The target was the thiamine biosynthesis protein ThiS from Gammaproteobacteria.

Target sequence: MQLTINDTPTEVNATTVAQLIEEMKVPAESVAVALNQTIIARDAWSSTSLTAGDSLAVFQAIAGG

Starting antibody Fv, numbered sequentially along each chain: VH: EVQLVQSGAEVKKPGSSVKVSCKASGYTFSTYFHHWVRQAPGQGLEWIGEIIAVIGSENYNQKFKDRATLTVDKSTSTAYMELSSLRSEDTAVYYCARALNLMGRPGGFDIWGQGTLVTVSS VL: DIQMTQSPSSVSASVGDRVTITCKASQGISNYLAWYQQKPGKSPKLLIYAANNRASGVPSRFSDSGSGTDFTLTISSLQPEDFATYFCQQLYSAPLTFGGGTKVEIK

Structure prediction before any mutation:
Amino acid sequence: MQLTINDTPTEVNATTVAQLIEEMKVPAESVAVALNQTIIARDAWSSTSLTAGDSLAVFQAIAGG
Amino acid sequence: EVQLVQSGAEVKKPGSSVKVSCKASGYTFSTYFHHWVRQAPGQGLEWIGEIIAVIGSENYNQKFKDRATLTVDKSTSTAYMELSSLRSEDTAVYYCARALNLMGRPGGFDIWGQGTLVTVSS
Amino acid sequence: DIQMTQSPSSVSASVGDRVTITCKASQGISNYLAWYQQKPGKSPKLLIYAANNRASGVPSRFSDSGSGTDFTLTISSLQPEDFATYFCQQLYSAPLTFGGGTKVEIK
Repeated sequence: MQLTINDTPTEVNATTVAQLIEEMKVPAESVAVALNQTIIARDAWSSTSLTAGDSLAVFQAIAGG
Repeated sequence: EVQLVQSGAEVKKPGSSVKVSCKASGYTFSTYFHHWVRQAPGQGLEWIGEIIAVIGSENYNQKFKDRATLTVDKSTSTAYMELSSLRSEDTAVYYCARALNLMGRPGGFDIWGQGTLVTVSS
Repeated sequence: DIQMTQSPSSVSASVGDRVTITCKASQGISNYLAWYQQKPGKSPKLLIYAANNRASGVPSRFSDSGSGTDFTLTISSLQPEDFATYFCQQLYSAPLTFGGGTKVEIK
């Protein structure tokens, strides 16, 4: 399905937020995720489904801040 | 078109405060890093801080942490920078900027506001 | 704080010249570096991000090299529109510090 990740159209195989974070290969323990401008709590990633056309934003902590 | 438009020039007395606005258009404001940078006349660039609207996260240069406050209004897609206890050395052009999001990290500031001159004089 | 030391502070060059500008970080910053161009009275413009990724619309005559602490911006054949001041910036850790700038002037 096609999603928008950080404003970039991206084809993904994932169907949940948890699967998408694994597919992206980012350090899951240090990221925050917004789906359609709503923060998705880490404990809800595996139960949050993705739909074609969804918009995700991913943010990592910056050391020293 | 993607742009950042800042509020107009300000003349301030020492000890007062200034609040500069930065209105975004043409992109999803809440999911980008927004930064503030200043440049004194004839000088280089100095990073003030960043804010991420959707998570409410702020990060300041320690030099400014006691005097600078970054806020956002998501409903108007506007970022604000307030600087208090102004001194003559705070005279500068203040810029807002949007950072590229590289897998969750800022990658460089790809869109800049036009700048706001703040002059602090007695 | 990570200091970014830029050299030279200015360079006089002619159209067609190859210009190199160096930027040195006080500690390793991996490839988290950006380069900006600024003309008088204007906002900075992003040239290169994350080491050697040109921003949209930036000509191929602009490139960078290096990693870790030592970075070089190269303009392979200077054009009239390239006379400006250039800044590097590290984006590895806060505060996101800039180099002091390099003014490229017409000879």

All structures, and all gains, losses and ties in binding, were computed rather than measured.

Heavy-chain V54T/G104Y with light-chain A94Q moved predicted binding downward. Neither this variant nor the starting design could be placed reliably on the target, so contacts offered no explanation and no single substitution could be blamed. The starting design remained the current lead.

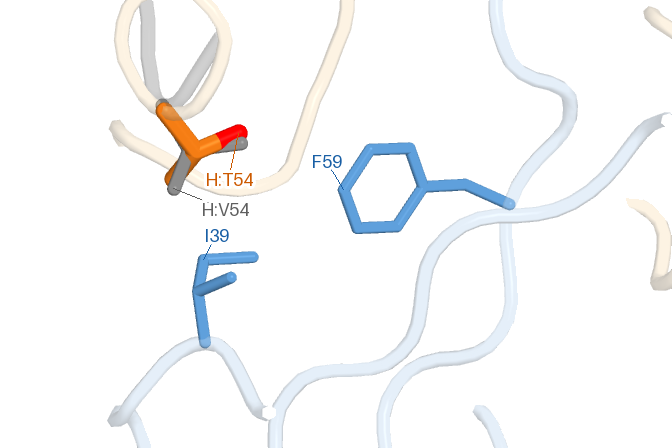
Heavy-chain V54T near target Ile39 and Phe59, with the old binder laid onto the new pose, the old side chain in gray, the new one in orange and target residues in blue. Here and below, any dashes link polar atoms that lie close in one sampled model; a bond that most other predictions lack is treated as absent in the text.

Predicted binding under light-chain A94S was essentially preserved. The substitution added a hydroxyl in CDR-L3, but the binding geometry stayed uncertain, and the variant was set aside.

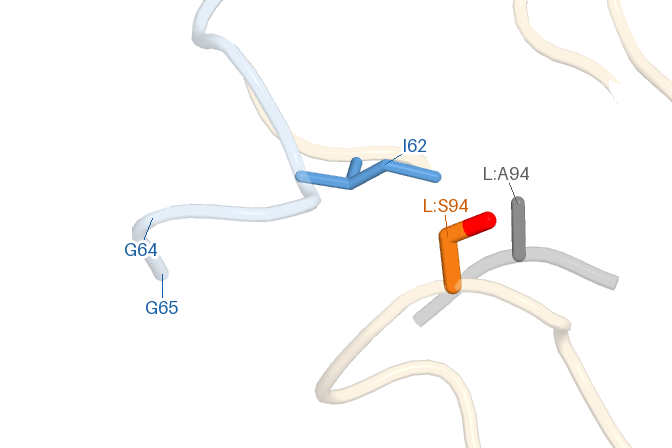
Light-chain A94S with target Ile62, Gly64 and Gly65.

When the binder carried heavy-chain Y32R, its predicted affinity rose. The complex now had a well-defined arrangement, in which Arg32 of CDR-H1 formed a salt bridge with target Asp7. Tyrosine had offered no positive charge to that carboxylate, so the new pairing plausibly helped fix the binder's orientation. This variant became the current lead.

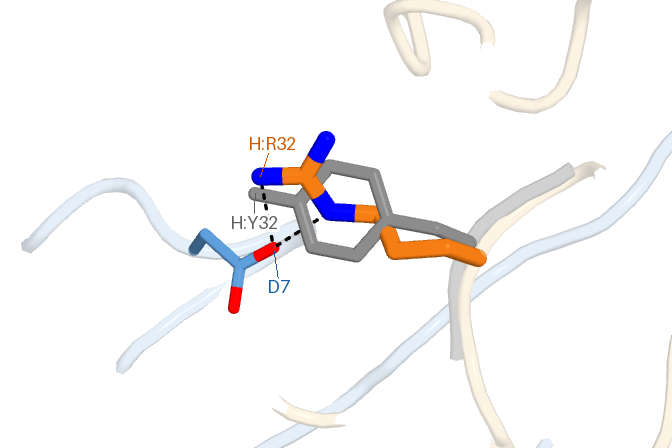
Heavy-chain Y32R with target Asp7.

Carrying heavy-chain E50N/N59L and light-chain L96G, the binder was predicted to attach about as firmly as before. All three original residues had only grazed target Ile62. In a shifted pose, CDR-H2 Asn50 hydrogen-bonded to the backbone of target Gly64, and heavy-chain Leu59 rested against target Ala63. Other contacts formed too, but heavy-chain contacts with target Asn6, Gln37 and Gln60 were lost. The exchange appeared roughly even and was not kept.

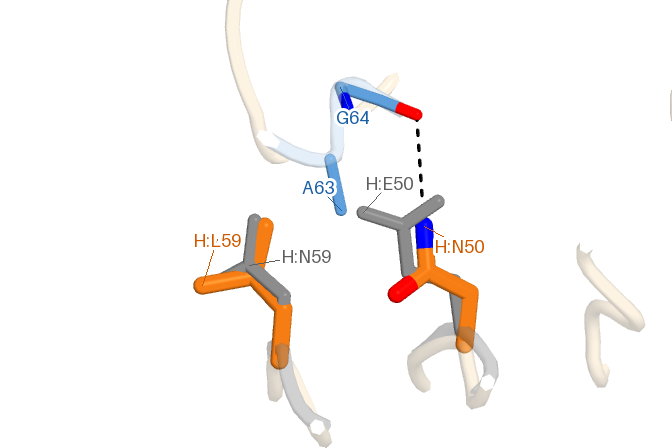
Heavy-chain E50N/N59L with target Ala63 and Gly64, the old binder laid onto the new pose.

Light-chain A94G moved predicted binding in neither direction. Ala94 in CDR-L3 had shared a main-chain hydrogen bond with target Ala63, whereas glycine only brushed target Ile62 and Ala63. That bond seemed to contribute little, and the current lead stood.

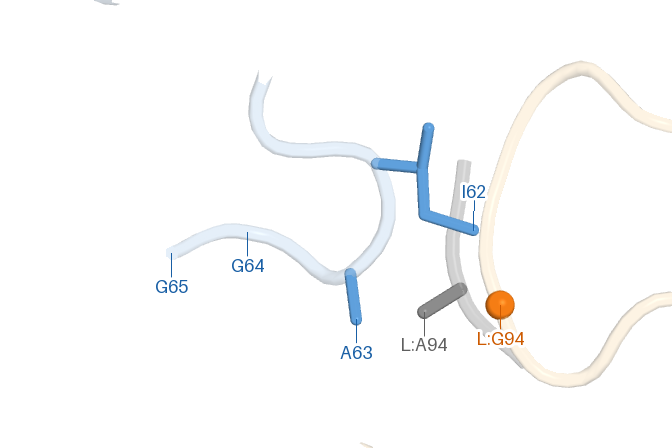
Light-chain A94G with target Ile62, Ala63, Gly64 and Gly65.

Modelled binding under heavy-chain S57E/M103I and light-chain A94S was improved. In CDR-H3, Ile103 kept methionine's contact with target Met24 and added target Val58, although a backbone hydrogen bond to target Gln60 disappeared, as did two hydrogen bonds from neighbouring loop residues. Heavy-chain Glu57 just reached target Ile62, and light-chain Ser94 had no lasting contact. The branched isoleucine may have suited its hydrophobic surroundings, but its effect was not isolated. All three substitutions entered the current lead.

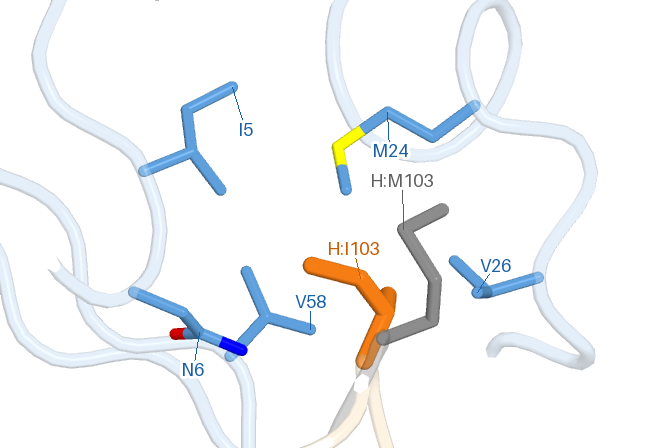
Heavy-chain M103I with target residues including Met24, Val26 and Val58.

When the binder carried heavy-chain F33N/E50Q/I103L, its predicted affinity fell sharply. No dependable pose remained. Phe33 in CDR-H1 had lain against target Phe59, Gln60 and Ile62, and heavy-chain Ile103 against target Met24 and Val58, while heavy-chain Glu50 had been marginal. Replacing an aromatic ring with a small polar amide was a plausible cause, though the three effects could not be separated. The variant was dropped.

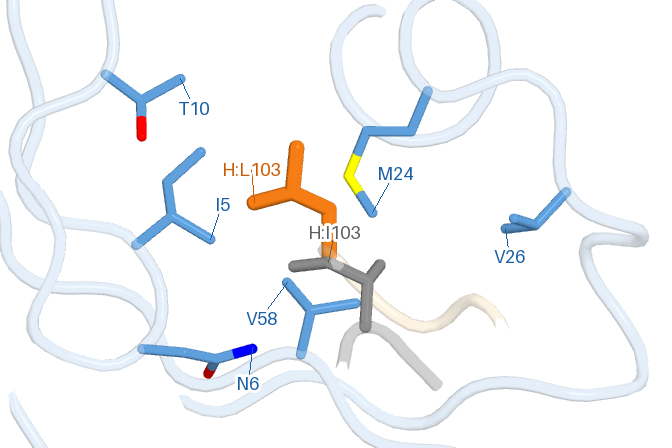
Heavy-chain I103L with target residues including Ile5, Met24 and Val58.

Carrying heavy-chain N101S, the binder was expected to attach less firmly. Asn101 in CDR-H3 had both touched and hydrogen-bonded to target Asn6. Serine kept the contact but lost the bond, probably because it was too short, and the loop's packing against target Val58 and Gln60 also diminished. The current lead kept asparagine.

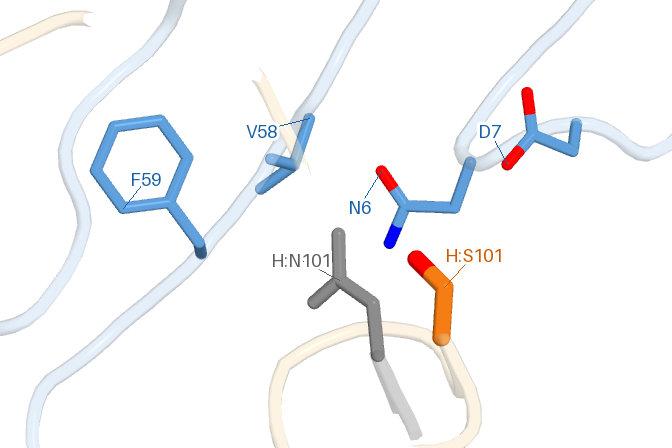
Heavy-chain N101S with target Asn6, Asp7, Val58 and Phe59.

For heavy-chain T31M/N101Y/G104Y, the direction of predicted binding was upward. Gly104 in CDR-H3 had offered only a main-chain hydrogen bond to target Val58. Tyrosine there spread across target Val26, Pro27, Val31, Val58, Phe59 and Gln60, and paired its backbone with that of Gln60. Heavy-chain Tyr101 stayed against target Asn6 without asparagine's hydrogen bond, while the backbone of heavy-chain Ile103 gained one to Asn6 as that residue left target Met24 and Val58. Heavy-chain Met31 added contacts with target Ala34 and Leu56. Covering a largely nonpolar patch with a ring may have helped, but the gain belonged to the set, which became the current lead.

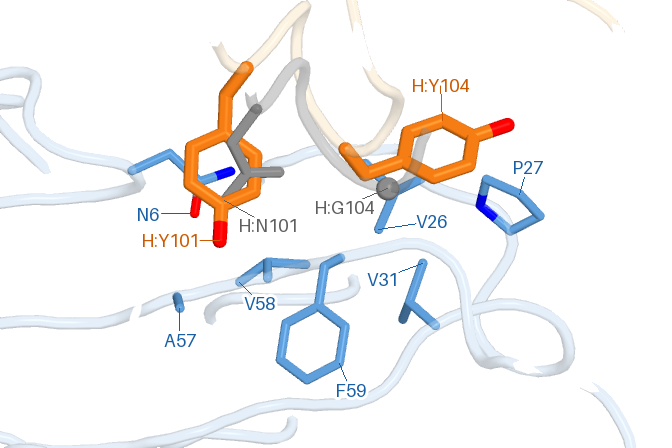
Heavy-chain N101Y/G104Y with target residues including Asn6, Val26, Pro27, Val31 and Phe59.

Computed binding under heavy-chain R32L/I52N/Y104A was severely impaired, and the binder could no longer be positioned with confidence. The substitutions removed the charge paired with target Asp7, a CDR-H2 hydrophobic contact with target Phe59, and the ring covering the patch around target Val26. Any of these could have mattered, and none was carried forward.

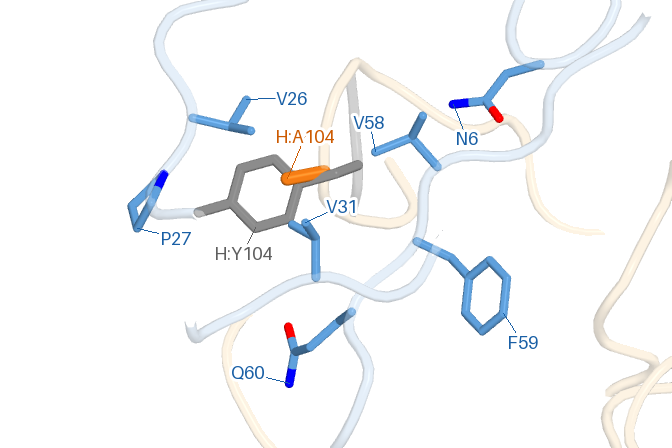
Heavy-chain Y104A with target residues including Val26, Pro27, Val31 and Val58.

With heavy-chain I55K, predicted affinity held steady. Like isoleucine, Lys55 in CDR-H2 leaned on target Ile39, and it also contacted target Ala32 and Phe59, presumably through its aliphatic stem. Elsewhere, contacts around target Gln60 and Ile62 were traded for others. The current lead kept isoleucine.

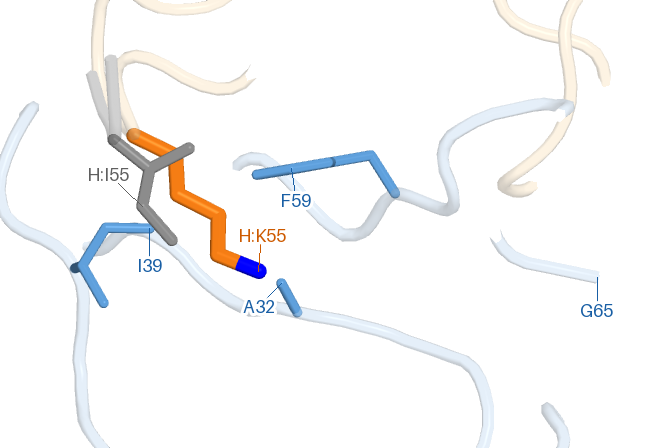
Heavy-chain I55K with target Ala32, Ile39, Phe59 and Gly65.

Carrying heavy-chain M31T, the binder was predicted to attach more firmly. The restored CDR-H1 threonine kept target Gln37 and Ala57 but gave up Ala34 and Leu56, while heavy-chain Tyr101 gained a contact with target Phe59. The smaller residue may have let CDR-H3 settle better. The result also suggested that the earlier gain had come from one or both tyrosines. This variant became the current lead.

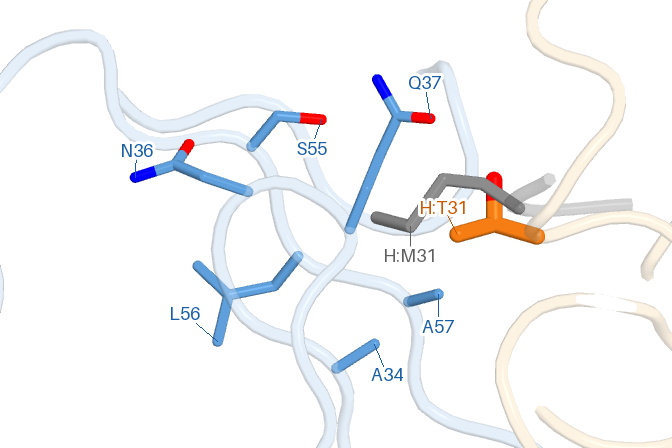
Heavy-chain M31T with target residues including Ala34, Gln37, Leu56 and Ala57.

Heavy-chain I52V sent predicted binding steeply downward. Ile52 in CDR-H2 had pressed against target Phe59, which valine, one carbon smaller, scarcely reached. This suggested a need for a close fit at that ring, although so small a contact change did not fully explain the size of the drop. Isoleucine stayed.

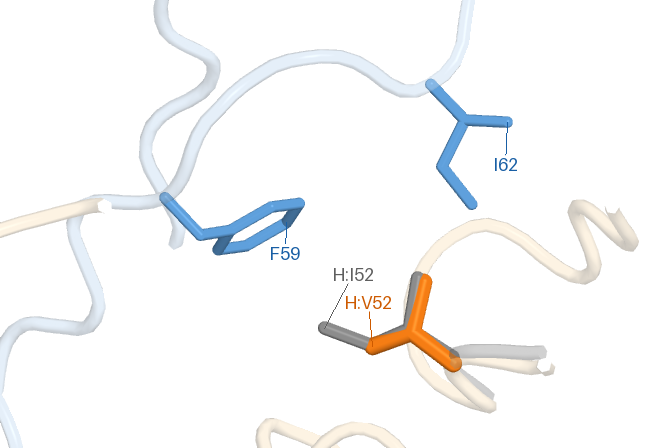
Heavy-chain I52V with target Phe59 and Ile62.

Predicted binding under heavy-chain F33K/Y101G/I103L was greatly impaired, with no trustworthy placement on the target. Heavy-chain Phe33 and Tyr101 had both contacted target Phe59, and Tyr101 and the backbone of heavy-chain Ile103 had engaged target Asn6. Losing two rings probably stripped much of the cover from Phe59, though the leucine could also have contributed. The current lead was unchanged.

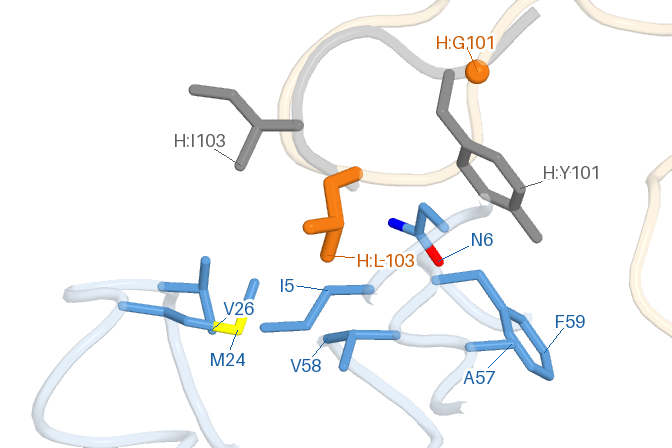
Heavy-chain Y101G/I103L with target residues including Asn6, Met24 and Phe59, the variant laid onto the earlier design's pose.

When the binder carried heavy-chain Y101G/Y104L and light-chain S94A, its computed affinity fell a long way, and its pose became uncertain. Light-chain Ser94 had made no persistent contact, so the likelier cause was removal of the CDR-H3 tyrosines from target Asn6, Phe59 and the patch around Val26. The variant was discarded.

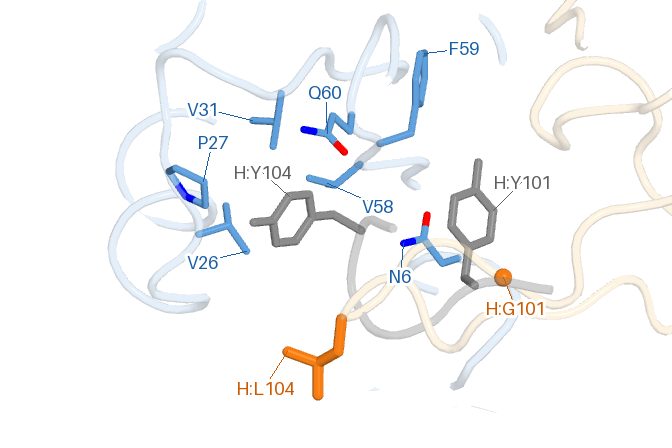
Heavy-chain Y101G/Y104L with target residues including Asn6, Val26 and Phe59, the variant laid onto the earlier design's pose.

Carrying heavy-chain Y101G alone, the binder was expected to attach far less firmly. This one substitution was enough to leave the complex without a reliable geometry. Glycine had no side chain to set against target Asn6 and Phe59, and it may also have made CDR-H3 too flexible. Tyrosine was retained.

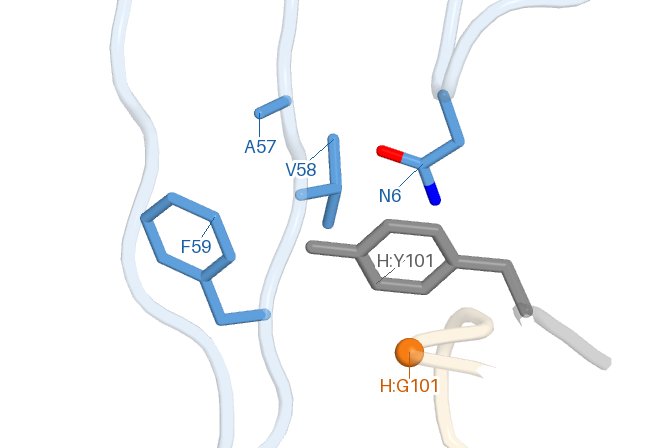
Heavy-chain Y101G with target Asn6, Ala57, Val58 and Phe59.

For heavy-chain Y104F, the direction of modelled binding was strongly downward. Phenylalanine still met target Val26 and Pro27 but lost Val31, Val58, Phe59 and Gln60, including the main-chain hydrogen bond. Heavy-chain Val54 also left target Ala34 and Gln37, and heavy-chain Asn59 left target Ile62. The hydroxyl seemed to help seat the ring, although no hydrogen bond from it to the target was seen that would explain how. The current lead stood.

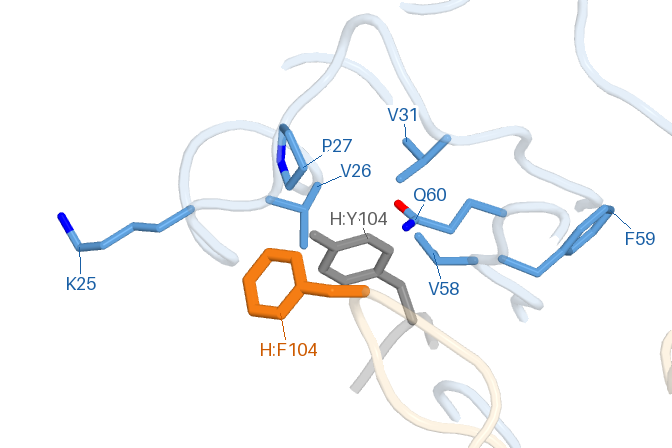
Heavy-chain Y104F with target residues including Val26, Pro27, Val31 and Gln60.

Predicted binding under heavy-chain I55M/Y101H/Y104L was heavily impaired. On the heavy chain, Met55 preserved the contacts with target Ile39 and Phe59, and His101 hydrogen-bonded to target Asn6 but no longer reached Phe59. Heavy-chain Leu104 retained only target Val26 and a backbone hydrogen bond to target Gln60, and heavy-chain Val54 again lost target Ala34 and Gln37. The shrunken CDR-H3 footprint was the probable cause, and the variant was not kept.

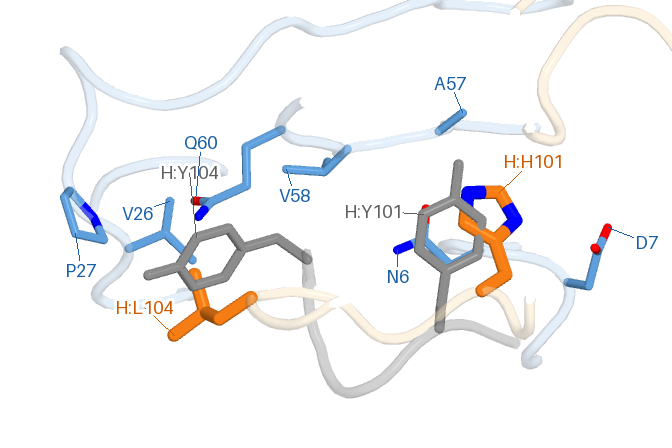
Heavy-chain Y101H/Y104L with target residues including Asn6, Val26, Pro27 and Gln60.

The best design overall carried heavy-chain Y32R/S57E/N101Y/M103I/G104Y and light-chain A94S. It was predicted to bind far better than the start, with a confidently modelled interface.

Its sequence: VH: EVQLVQSGAEVKKPGSSVKVSCKASGYTFSTRFHHWVRQAPGQGLEWIGEIIAVIGEENYNQKFKDRATLTVDKSTSTAYMELSSLRSEDTAVYYCARALYLIYRPGGFDIWGQGTLVTVSS VL: DIQMTQSPSSVSASVGDRVTITCKASQGISNYLAWYQQKPGKSPKLLIYAANNRASGVPSRFSDSGSGTDFTLTISSLQPEDFATYFCQQLYSSPLTFGGGTKVEIK

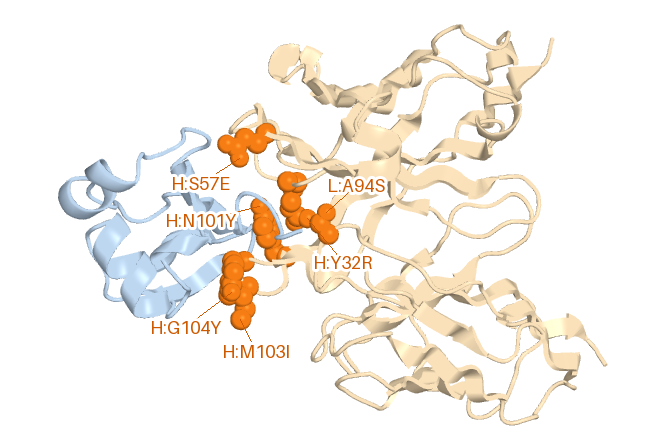
The whole final complex, with the target in pale blue, the binder in pale orange and the side chains that differ from the start as orange spheres.

Taken together, the predictions favored a heavy-chain interface that surrounded target Phe59 with aromatic and branched hydrophobic side chains: heavy-chain Phe33, Ile52, Val54, Ile55, Tyr101 and Tyr104. Single substitutions gave the strongest support to isoleucine at heavy-chain position 52, a tyrosine at 101 spanning target Asn6 and Phe59, and a tyrosine at 104 over target Val26, Pro27, Val31 and Val58. Context appeared to matter, since a set containing G104Y had not helped the starting design. Among polar contacts, the predictions favored heavy-chain Arg32 opposite target Asp7, accompanied by hydrogen bonds from CDR-H3 to target Asn6 and Gln60 and from heavy-chain Ser30 to target Gln37. Compact threonine was preferred to methionine at heavy-chain position 31, despite making fewer contacts.

Heavy-chain position 55 tolerated lysine, light-chain position 94 accepted several small residues, and new contacts with the target's C-terminal tail brought no net predicted gain. The changes to avoid were shortening heavy-chain Ile52, removing the side chain of heavy-chain Tyr101, and replacing heavy-chain Tyr104, even with phenylalanine. Polar or charged replacements for heavy-chain Phe33 also looked unfavorable, though they were tested only alongside other substitutions.